# Nanobody design against an Smr domain-containing protein

The site on this Smr domain-containing protein from a Planctomycetota bacterium poses a mixed chemical problem. Its helices expose aromatic rings among charged and polar side chains, so a binder has to cover greasy surface without stranding the charges beside it. All structures and binding effects described here come from computation, with no measurement behind them.

Target sequence: MARGKQDRPWEAQLRVDLHGKNRETAIWATKQAVFDARRRGFTRLEVIVGRGLGTQDGKAILKPVVEKWLHGPEARAAGVRDAQPGPGGGTFRVSVTPPERTVGGS

Starting nanobody: EVQLVESGGGLVQAGESLRLSCAASGSISSFLMVGWYRQPPGKQREGVAAILSEGVIMYAESVKGRFAISKANAKNTVYLQMNSLRPEDTAVYYCKVSDRTRDYWGQGTQVTVSS

Here is the predicted structure of the unmutated complex.
Amino acid sequence: MARGKQDRPWEAQLRVDLHGKNRETAIWATKQAVFDARRRGFTRLEVIVGRGLGTQDGKAILKPVVEKWLHGPEARAAGVRDAQPGPGGGTFRVSVTPPERTVGGS
Amino acid sequence: EVQLVESGGGLVQAGESLRLSCAASGSISSFLMVGWYRQPPGKQREGVAAILSEGVIMYAESVKGRFAISKANAKNTVYLQMNSLRPEDTAVYYCKVSDRTRDYWGQGTQVTVSS
């Protein structure tokens, strides 16, 4: 069995890279990634927005827009429990609610 | 392998409506997500509308109030009703479905909206 399970660093189970996307497309991709994580039974999602080393306007626009969505009511309803900046400042570490038990519908 | 066939595209005037259909070779009730994406000329493919598990429906902001996604499980078909079409809706429209680990795409249908 796994030794030192609690000693392991945070590791993404799914990653979404938003560089090169406009604001609307980046938000869509973020929503999709939350759903993808949940349907696959994952709880740790990394969202990559960039560190600001490239085009200023593009990176500045995406990071605050994505952060706002992740902390908003729509994200909470979609199953986002927490979102924190990742190391280096170019990512968000997102925790999502596990999918419901597999009891068929109601 | 799942096969998806889109239909209903064509040339229309601004303000008119179109209804796209996507027929799946397998049961669509077995997919956790069904949706529509589009690729405008010279641009990246973008999401348009999706039905997710638990009945959650997503729309791109640019199409809210004009487009409606639906599905008919008995017909293994996903629909996109497109009303009040604009020239900027011109694109190849793709159907997408997803199971737990895989995404499947159709070959696309052209929608052209002239002014």

Numbering is sequential along each chain and follows no antibody scheme. Swaps are always in the binder. At the start, its CDR2 and framework Y37 meet target W28, while M33 and L52 lie against target F35. CDR3 gathers around target R39, and framework residues hydrogen-bond to target E24.

1. The CDR2 swaps L52N and V56T together bring a large predicted gain. N52 keeps leucine's contact with target F35, while T56 settles against target F35 and A78, where valine had no steady partner. Binder M58 also reaches F35, and binder E54 gains contacts with target P99 and the E100 backbone. Compact polar side chains may suit the partly exposed edge of the ring, though neither swap can be credited alone. Both are carried forward.

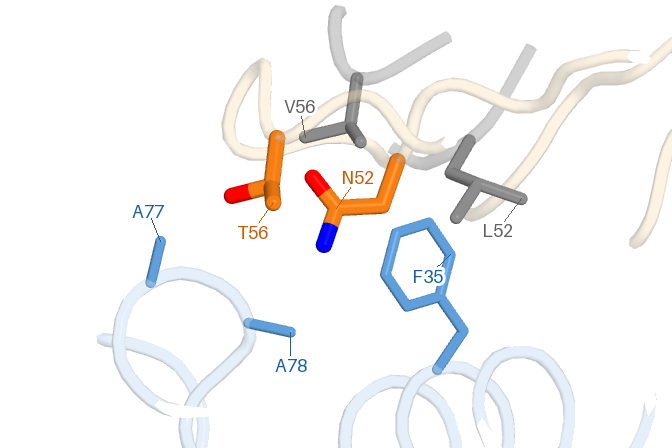
L52N and V56T near target F35, A77 and A78, with old side chains gray, new ones orange and target residues blue. These views use one predicted model apiece and draw its polar contacts as dashes; the text goes by what most predictions agree on, which may be fewer bonds.

2. With M33H in CDR1, the candidate ranks lower than the best design so far. Methionine touches target Q32 and F35, whereas histidine keeps only F35. Binder Y37 loses its hydrogen bond to Q32, and binder D103 its salt bridge to target R39. A rigid, polar ring may fit poorly here and unsettle its neighbours.

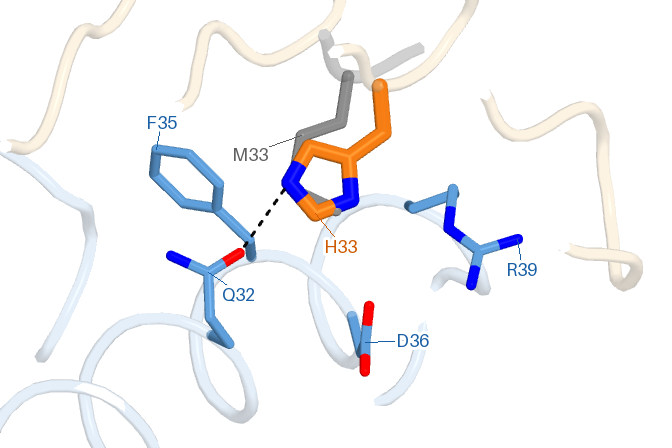
M33H with target Q32, F35, D36 and R39.

3. M33L, at the same position, comes out ahead in the prediction. Leucine gives up target Q32 but spans F35 and R39. Binder S62 gains a backbone hydrogen bond to target E24, while binder E54 loses its bond to the target E100 backbone. A branched hydrocarbon plausibly suits both the phenyl ring and arginine's aliphatic stem. L33 joins N52 and T56 in the best design so far.

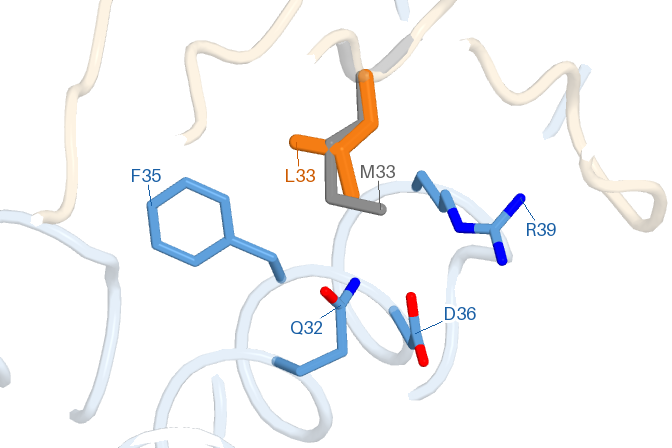
M33L beside target Q32, F35, D36 and R39.

4. L33K is predicted to be severely damaging. Leucine's contacts with target F35 and R39 give way to a complex that cannot be placed reliably. The likely difficulty is a positive charge set next to arginine, in a spot that favors a nonpolar group.

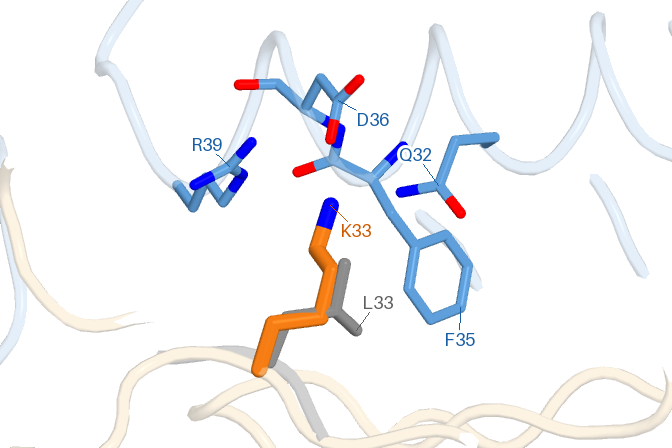
L33K overlaid on the earlier design's pose, with target Q32, F35, D36 and R39.

5. For K96P, at the base of CDR3, the predicted effect is strongly negative. Lysine only grazes target Q32, so lost contact hardly explains why no dependable binding geometry emerges. Proline removes a backbone hydrogen-bond donor and may distort the strand leading into the loop.

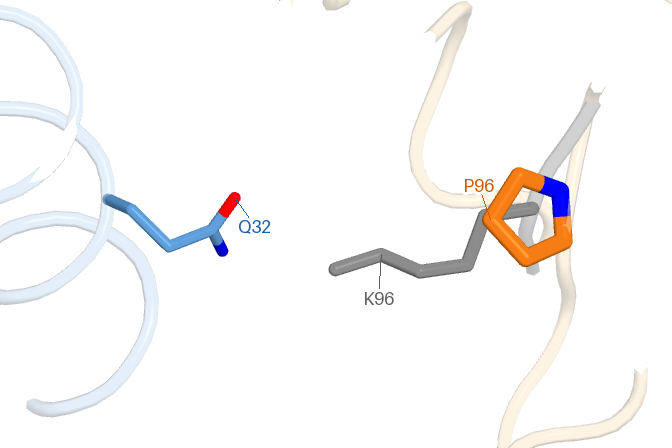
K96P near target Q32, overlaid on the earlier design's pose.

6. Pairing T56Y in CDR2 with R102I in CDR3 gives a predicted loss. Tyrosine retains target F35 and A78, adds A77 and hydrogen-bonds to the target E74 backbone. Binder position 102 remains marginal to target R39, but binder S98 loses its contact with that arginine. The added contacts do not explain the result, and the cost cannot be assigned to either swap.

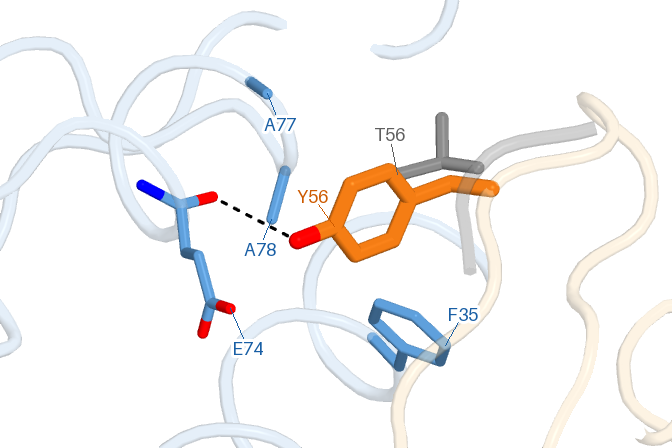
T56Y with target F35, E74, A77 and A78.

7. Y59E in CDR2 is predicted to be tolerated, leaving the ranking about level. Both residues hydrogen-bond to target K31 through the binder's backbone, which probably explains why such different side chains serve equally. The best design so far keeps Y59.

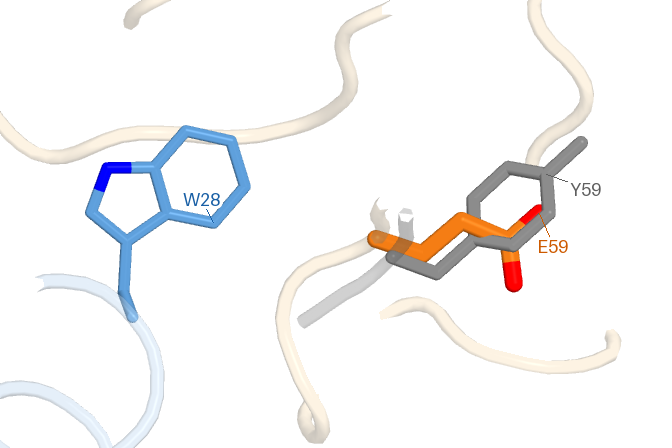
Y59E with target W28.

8. The candidate carrying A50K and Y59F in CDR2 falls far behind in the prediction. Beforehand, A50 brushes target W28 and the Y59 backbone bonds to target K31; afterwards, the binder's placement is uncertain. Since position 59 accepts glutamate, suspicion falls on the long, charged lysine crowding alanine's space, though it is not tested alone.

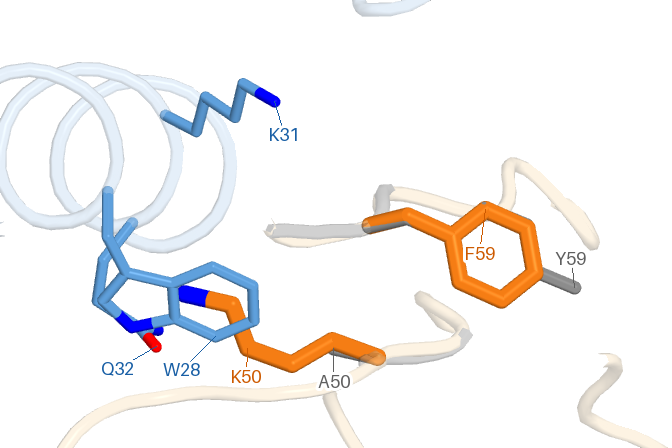
A50K and Y59F overlaid on the earlier design's pose, with target W28, K31 and Q32.

9. M58Q with Y59L, both in CDR2, ranks lower. Methionine lies across target W28, K31, Q32 and F35. Glutamine keeps K31 and F35 and hydrogen-bonds to Q32 and the K31 backbone, but leaves W28. L59 preserves the backbone bond to K31, while binder Y37 loses its bond to Q32 and binder T56 leaves target A78. The new polar bonds may not repay the lost nonpolar cover, although leucine could share the cost.

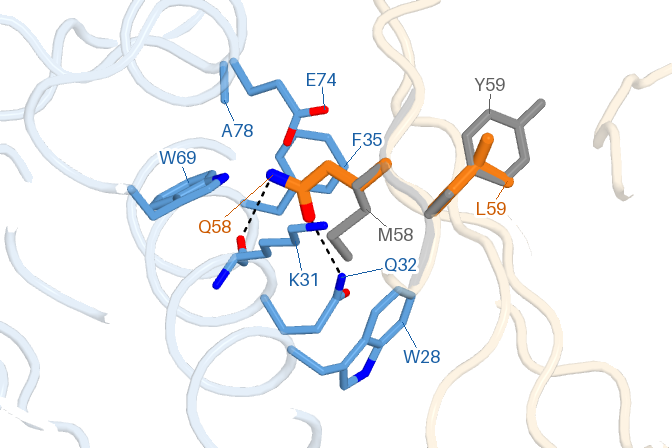
M58Q and Y59L with target W28, K31, Q32 and F35 among the residues drawn.

10. S98Y in CDR3 produces a large predicted loss. Serine sits against target R39, and with tyrosine there is no trustworthy arrangement to inspect. Aromatic rings often stack well with arginine, but this one may simply lack room.

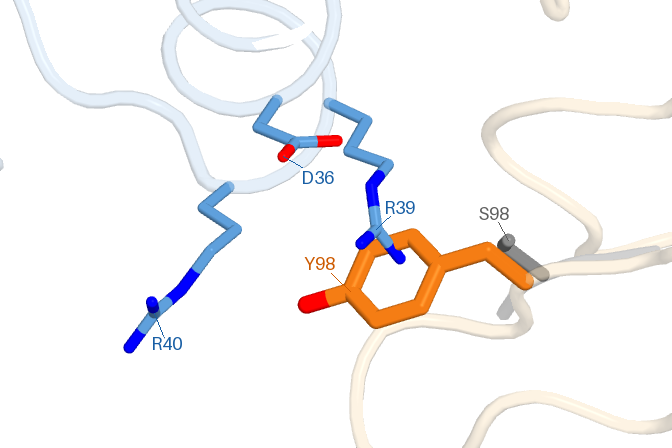
S98Y overlaid on the earlier design's pose, with target D36, R39 and R40.

11. Introducing N52F in CDR2 ranks the candidate far lower. Phenylalanine keeps target F35 and adds K31, and binder L32 also reaches F35. However, binder T56 loses both F35 and A78, and binder M58 loses target Q32. The larger ring appears to take its place at the expense of neighbouring CDR2 residues.

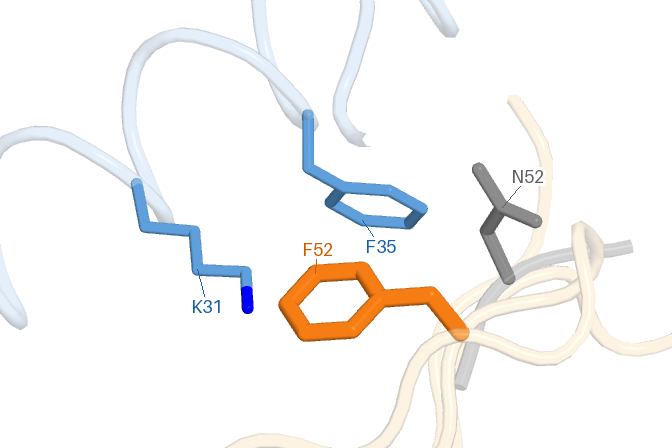
N52F against target K31 and F35.

12. The more conservative N52Q also comes out behind in the prediction. Glutamine still touches target F35 and adds a hydrogen bond to target Q32. Yet binder T56 leaves target A78, and binder E61 loses its salt bridge to target K31. As with phenylalanine, extra reach seems to disturb the surrounding fit, here with just one added methylene.

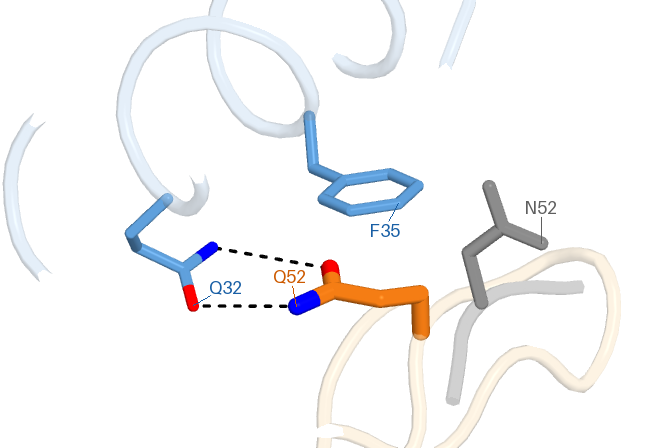
N52Q with target Q32 and F35.

13. Together, R100D and T101F in CDR3 are predicted to be highly damaging. Binder R100 had offered a backbone hydrogen bond to target R39 and rested against target S106, while T101 was peripheral to R39. The candidate has no reliable docking geometry. Charge reversal or added bulk could reshape the loop, but the two cannot be separated.

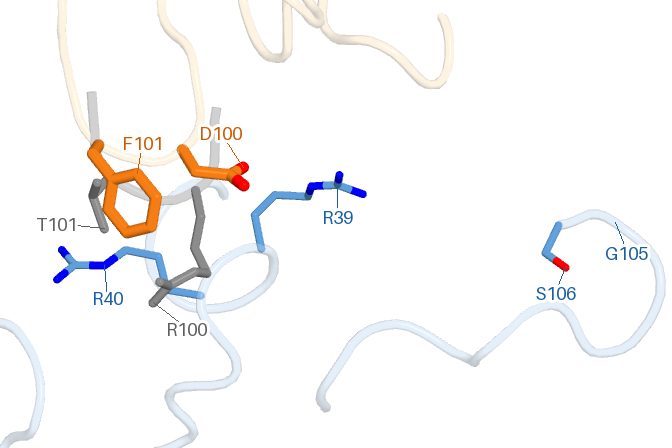
R100D and T101F with target R39, R40, G105 and S106.

14. The predicted effect of S98Q is strongly negative. Serine's steady contact with target R39 becomes only glancing contact with Q32, D36 and R39, although binder A60 picks up target E24. Taken with tyrosine, this suggests that position 98 needs a small side chain and that polarity alone is not enough.

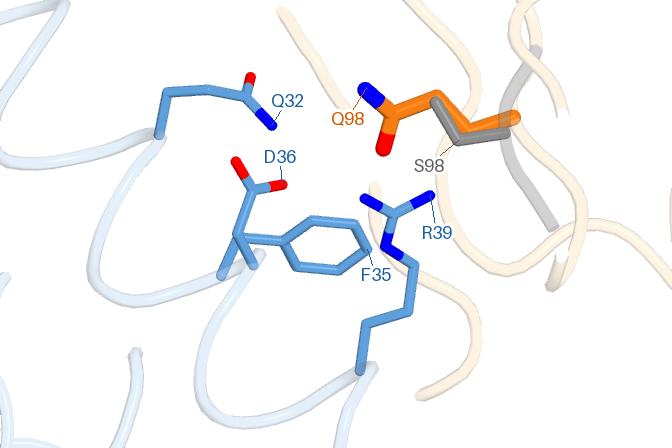
S98Q near target Q32, F35, D36 and R39.

15. S53D in CDR2 makes essentially no difference to the ranking. Serine has no lasting target contact, and aspartate only skims target R101. The opposite charges form no salt bridge, perhaps because this part of the target's tail is mobile. S53 stays.

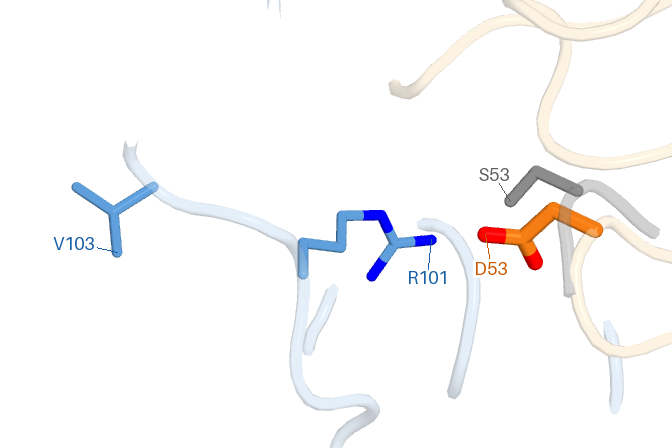
S53D near target R101 and V103.

16. Combining S98Y and R100F in CDR3 brings a steep predicted loss. The original residues both engage target R39, with R100 also touching target S106, whereas the aromatic pair yields no credible placement. S98Y has this effect alone, so all that can be said of R100F is that it offers no rescue.

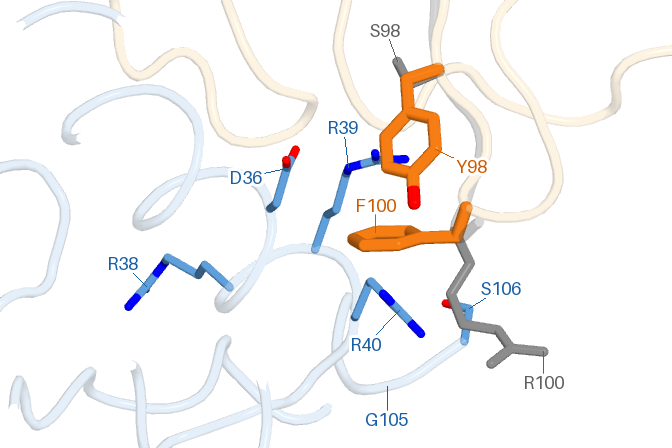
S98Y and R100F overlaid on the earlier design's pose, with target D36, R38, R39 and R40 among the residues drawn.

17. M58F in CDR2 ranks below the best design so far. Phenylalanine retains target K31 and F35 but trades W28 and Q32 for W69, E74 and A78. Binder E61 loses its salt bridge to K31, and binder S62 loses a hydrogen bond to target E24. Like glutamine, the ring leaves W28, suggesting that methionine's flexible, nonpolar chain follows this surface better.

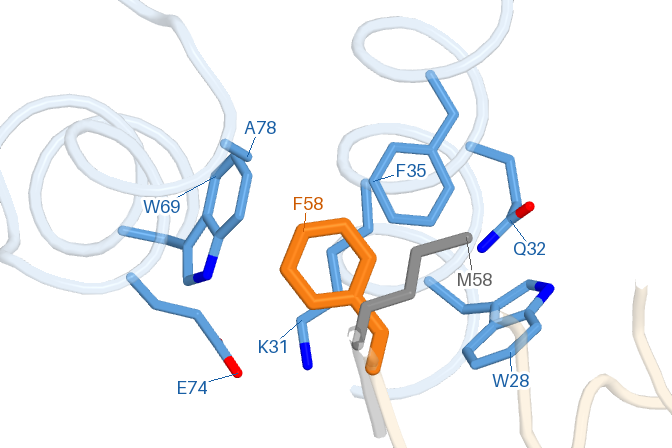
M58F with target W28, K31, Q32, F35, W69, E74 and A78.

18. When M58F is joined by R100T in CDR3, the candidate comes out far behind in the prediction. The binder shifts, with F58 touching target W28, K31 and A78 but losing Q32 and F35. T100 lacks arginine's backbone bond to target R39 and its contact with S106. Binder T56 also leaves F35 and A78. The loss exceeds that of M58F alone, suggesting that R100 helps hold the orientation.

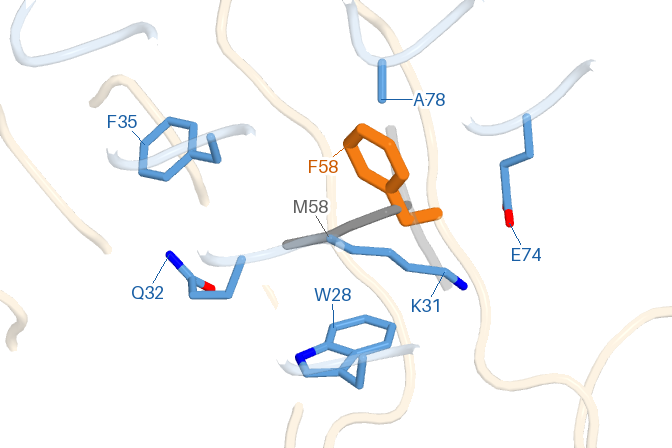
M58F with target W28, K31, Q32, F35, E74 and A78.

19. K96N with S98D in CDR3 is predicted to be very damaging. K96 had lightly touched target Q32 and S98 had rested on target R39; the new complex cannot be modelled with confidence. Aspartate might be expected to pair with R39, but it could also be repelled by target D36, and removing the lysine may add to the harm. Neither explanation is isolated.

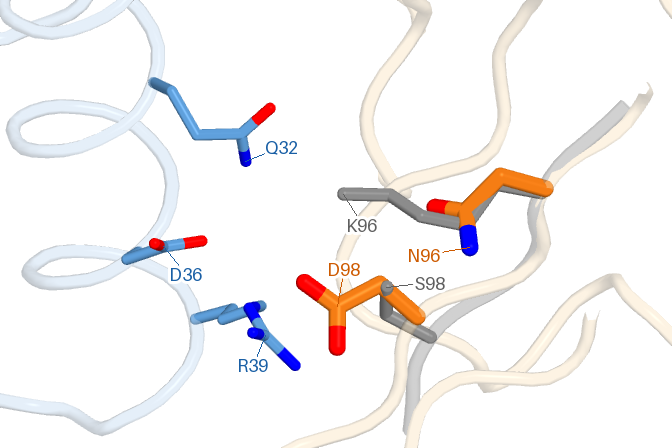
K96N and S98D overlaid on the earlier design's pose, with target Q32, D36 and R39.

The best design overall is candidate 3, carrying M33L, L52N and V56T. It ranks far above the starting nanobody in the prediction, and its modelled interface is moderately confident.

Final nanobody: EVQLVESGGGLVQAGESLRLSCAASGSISSFLLVGWYRQPPGKQREGVAAINSEGTIMYAESVKGRFAISKANAKNTVYLQMNSLRPEDTAVYYCKVSDRTRDYWGQGTQVTVSS

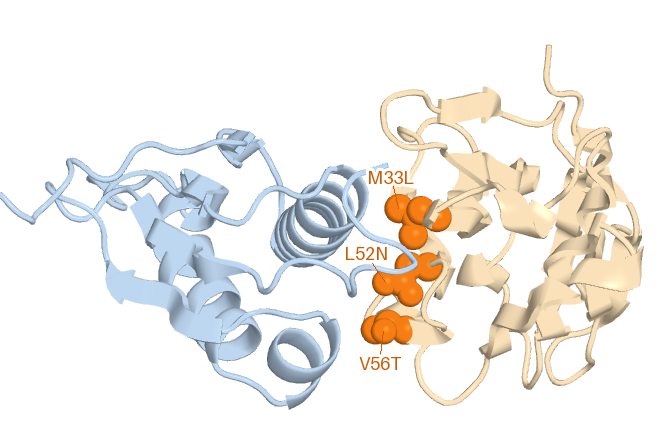
The final complex, with the target pale blue, the binder pale orange and side chains that differ from the start as orange spheres.

For this target, the predictions favor a close fit around F35 and R39. On the binder, that means leucine at 33 to span both residues, compact asparagine and threonine at 52 and 56 beside F35, and flexible methionine at 58 across target W28, K31, Q32 and F35. Target R39 is best served by a small serine at binder position 98, backbone hydrogen bonds from D99 and R100, and a salt bridge from D103.

Around this core, the favored design keeps binder Y37 on target W28 and Q32, and binder S62 on target E24. Binder E54, E61 and K64 form salt bridges with target R38, K31 and E74 respectively, though none of these positions is varied. Binder positions 53 and 59 accept an acidic side chain without predicted benefit.

The predictions argue against histidine or lysine at 33, longer or bulkier replacements for N52 and S98, an aromatic ring at 58 and proline at 96. Lysine at 50 and replacements for R100 are also suspect, on evidence from paired swaps only. A new hydrogen bond or a wider contact patch tends not to pay here when neighbouring residues lose their hold on the target.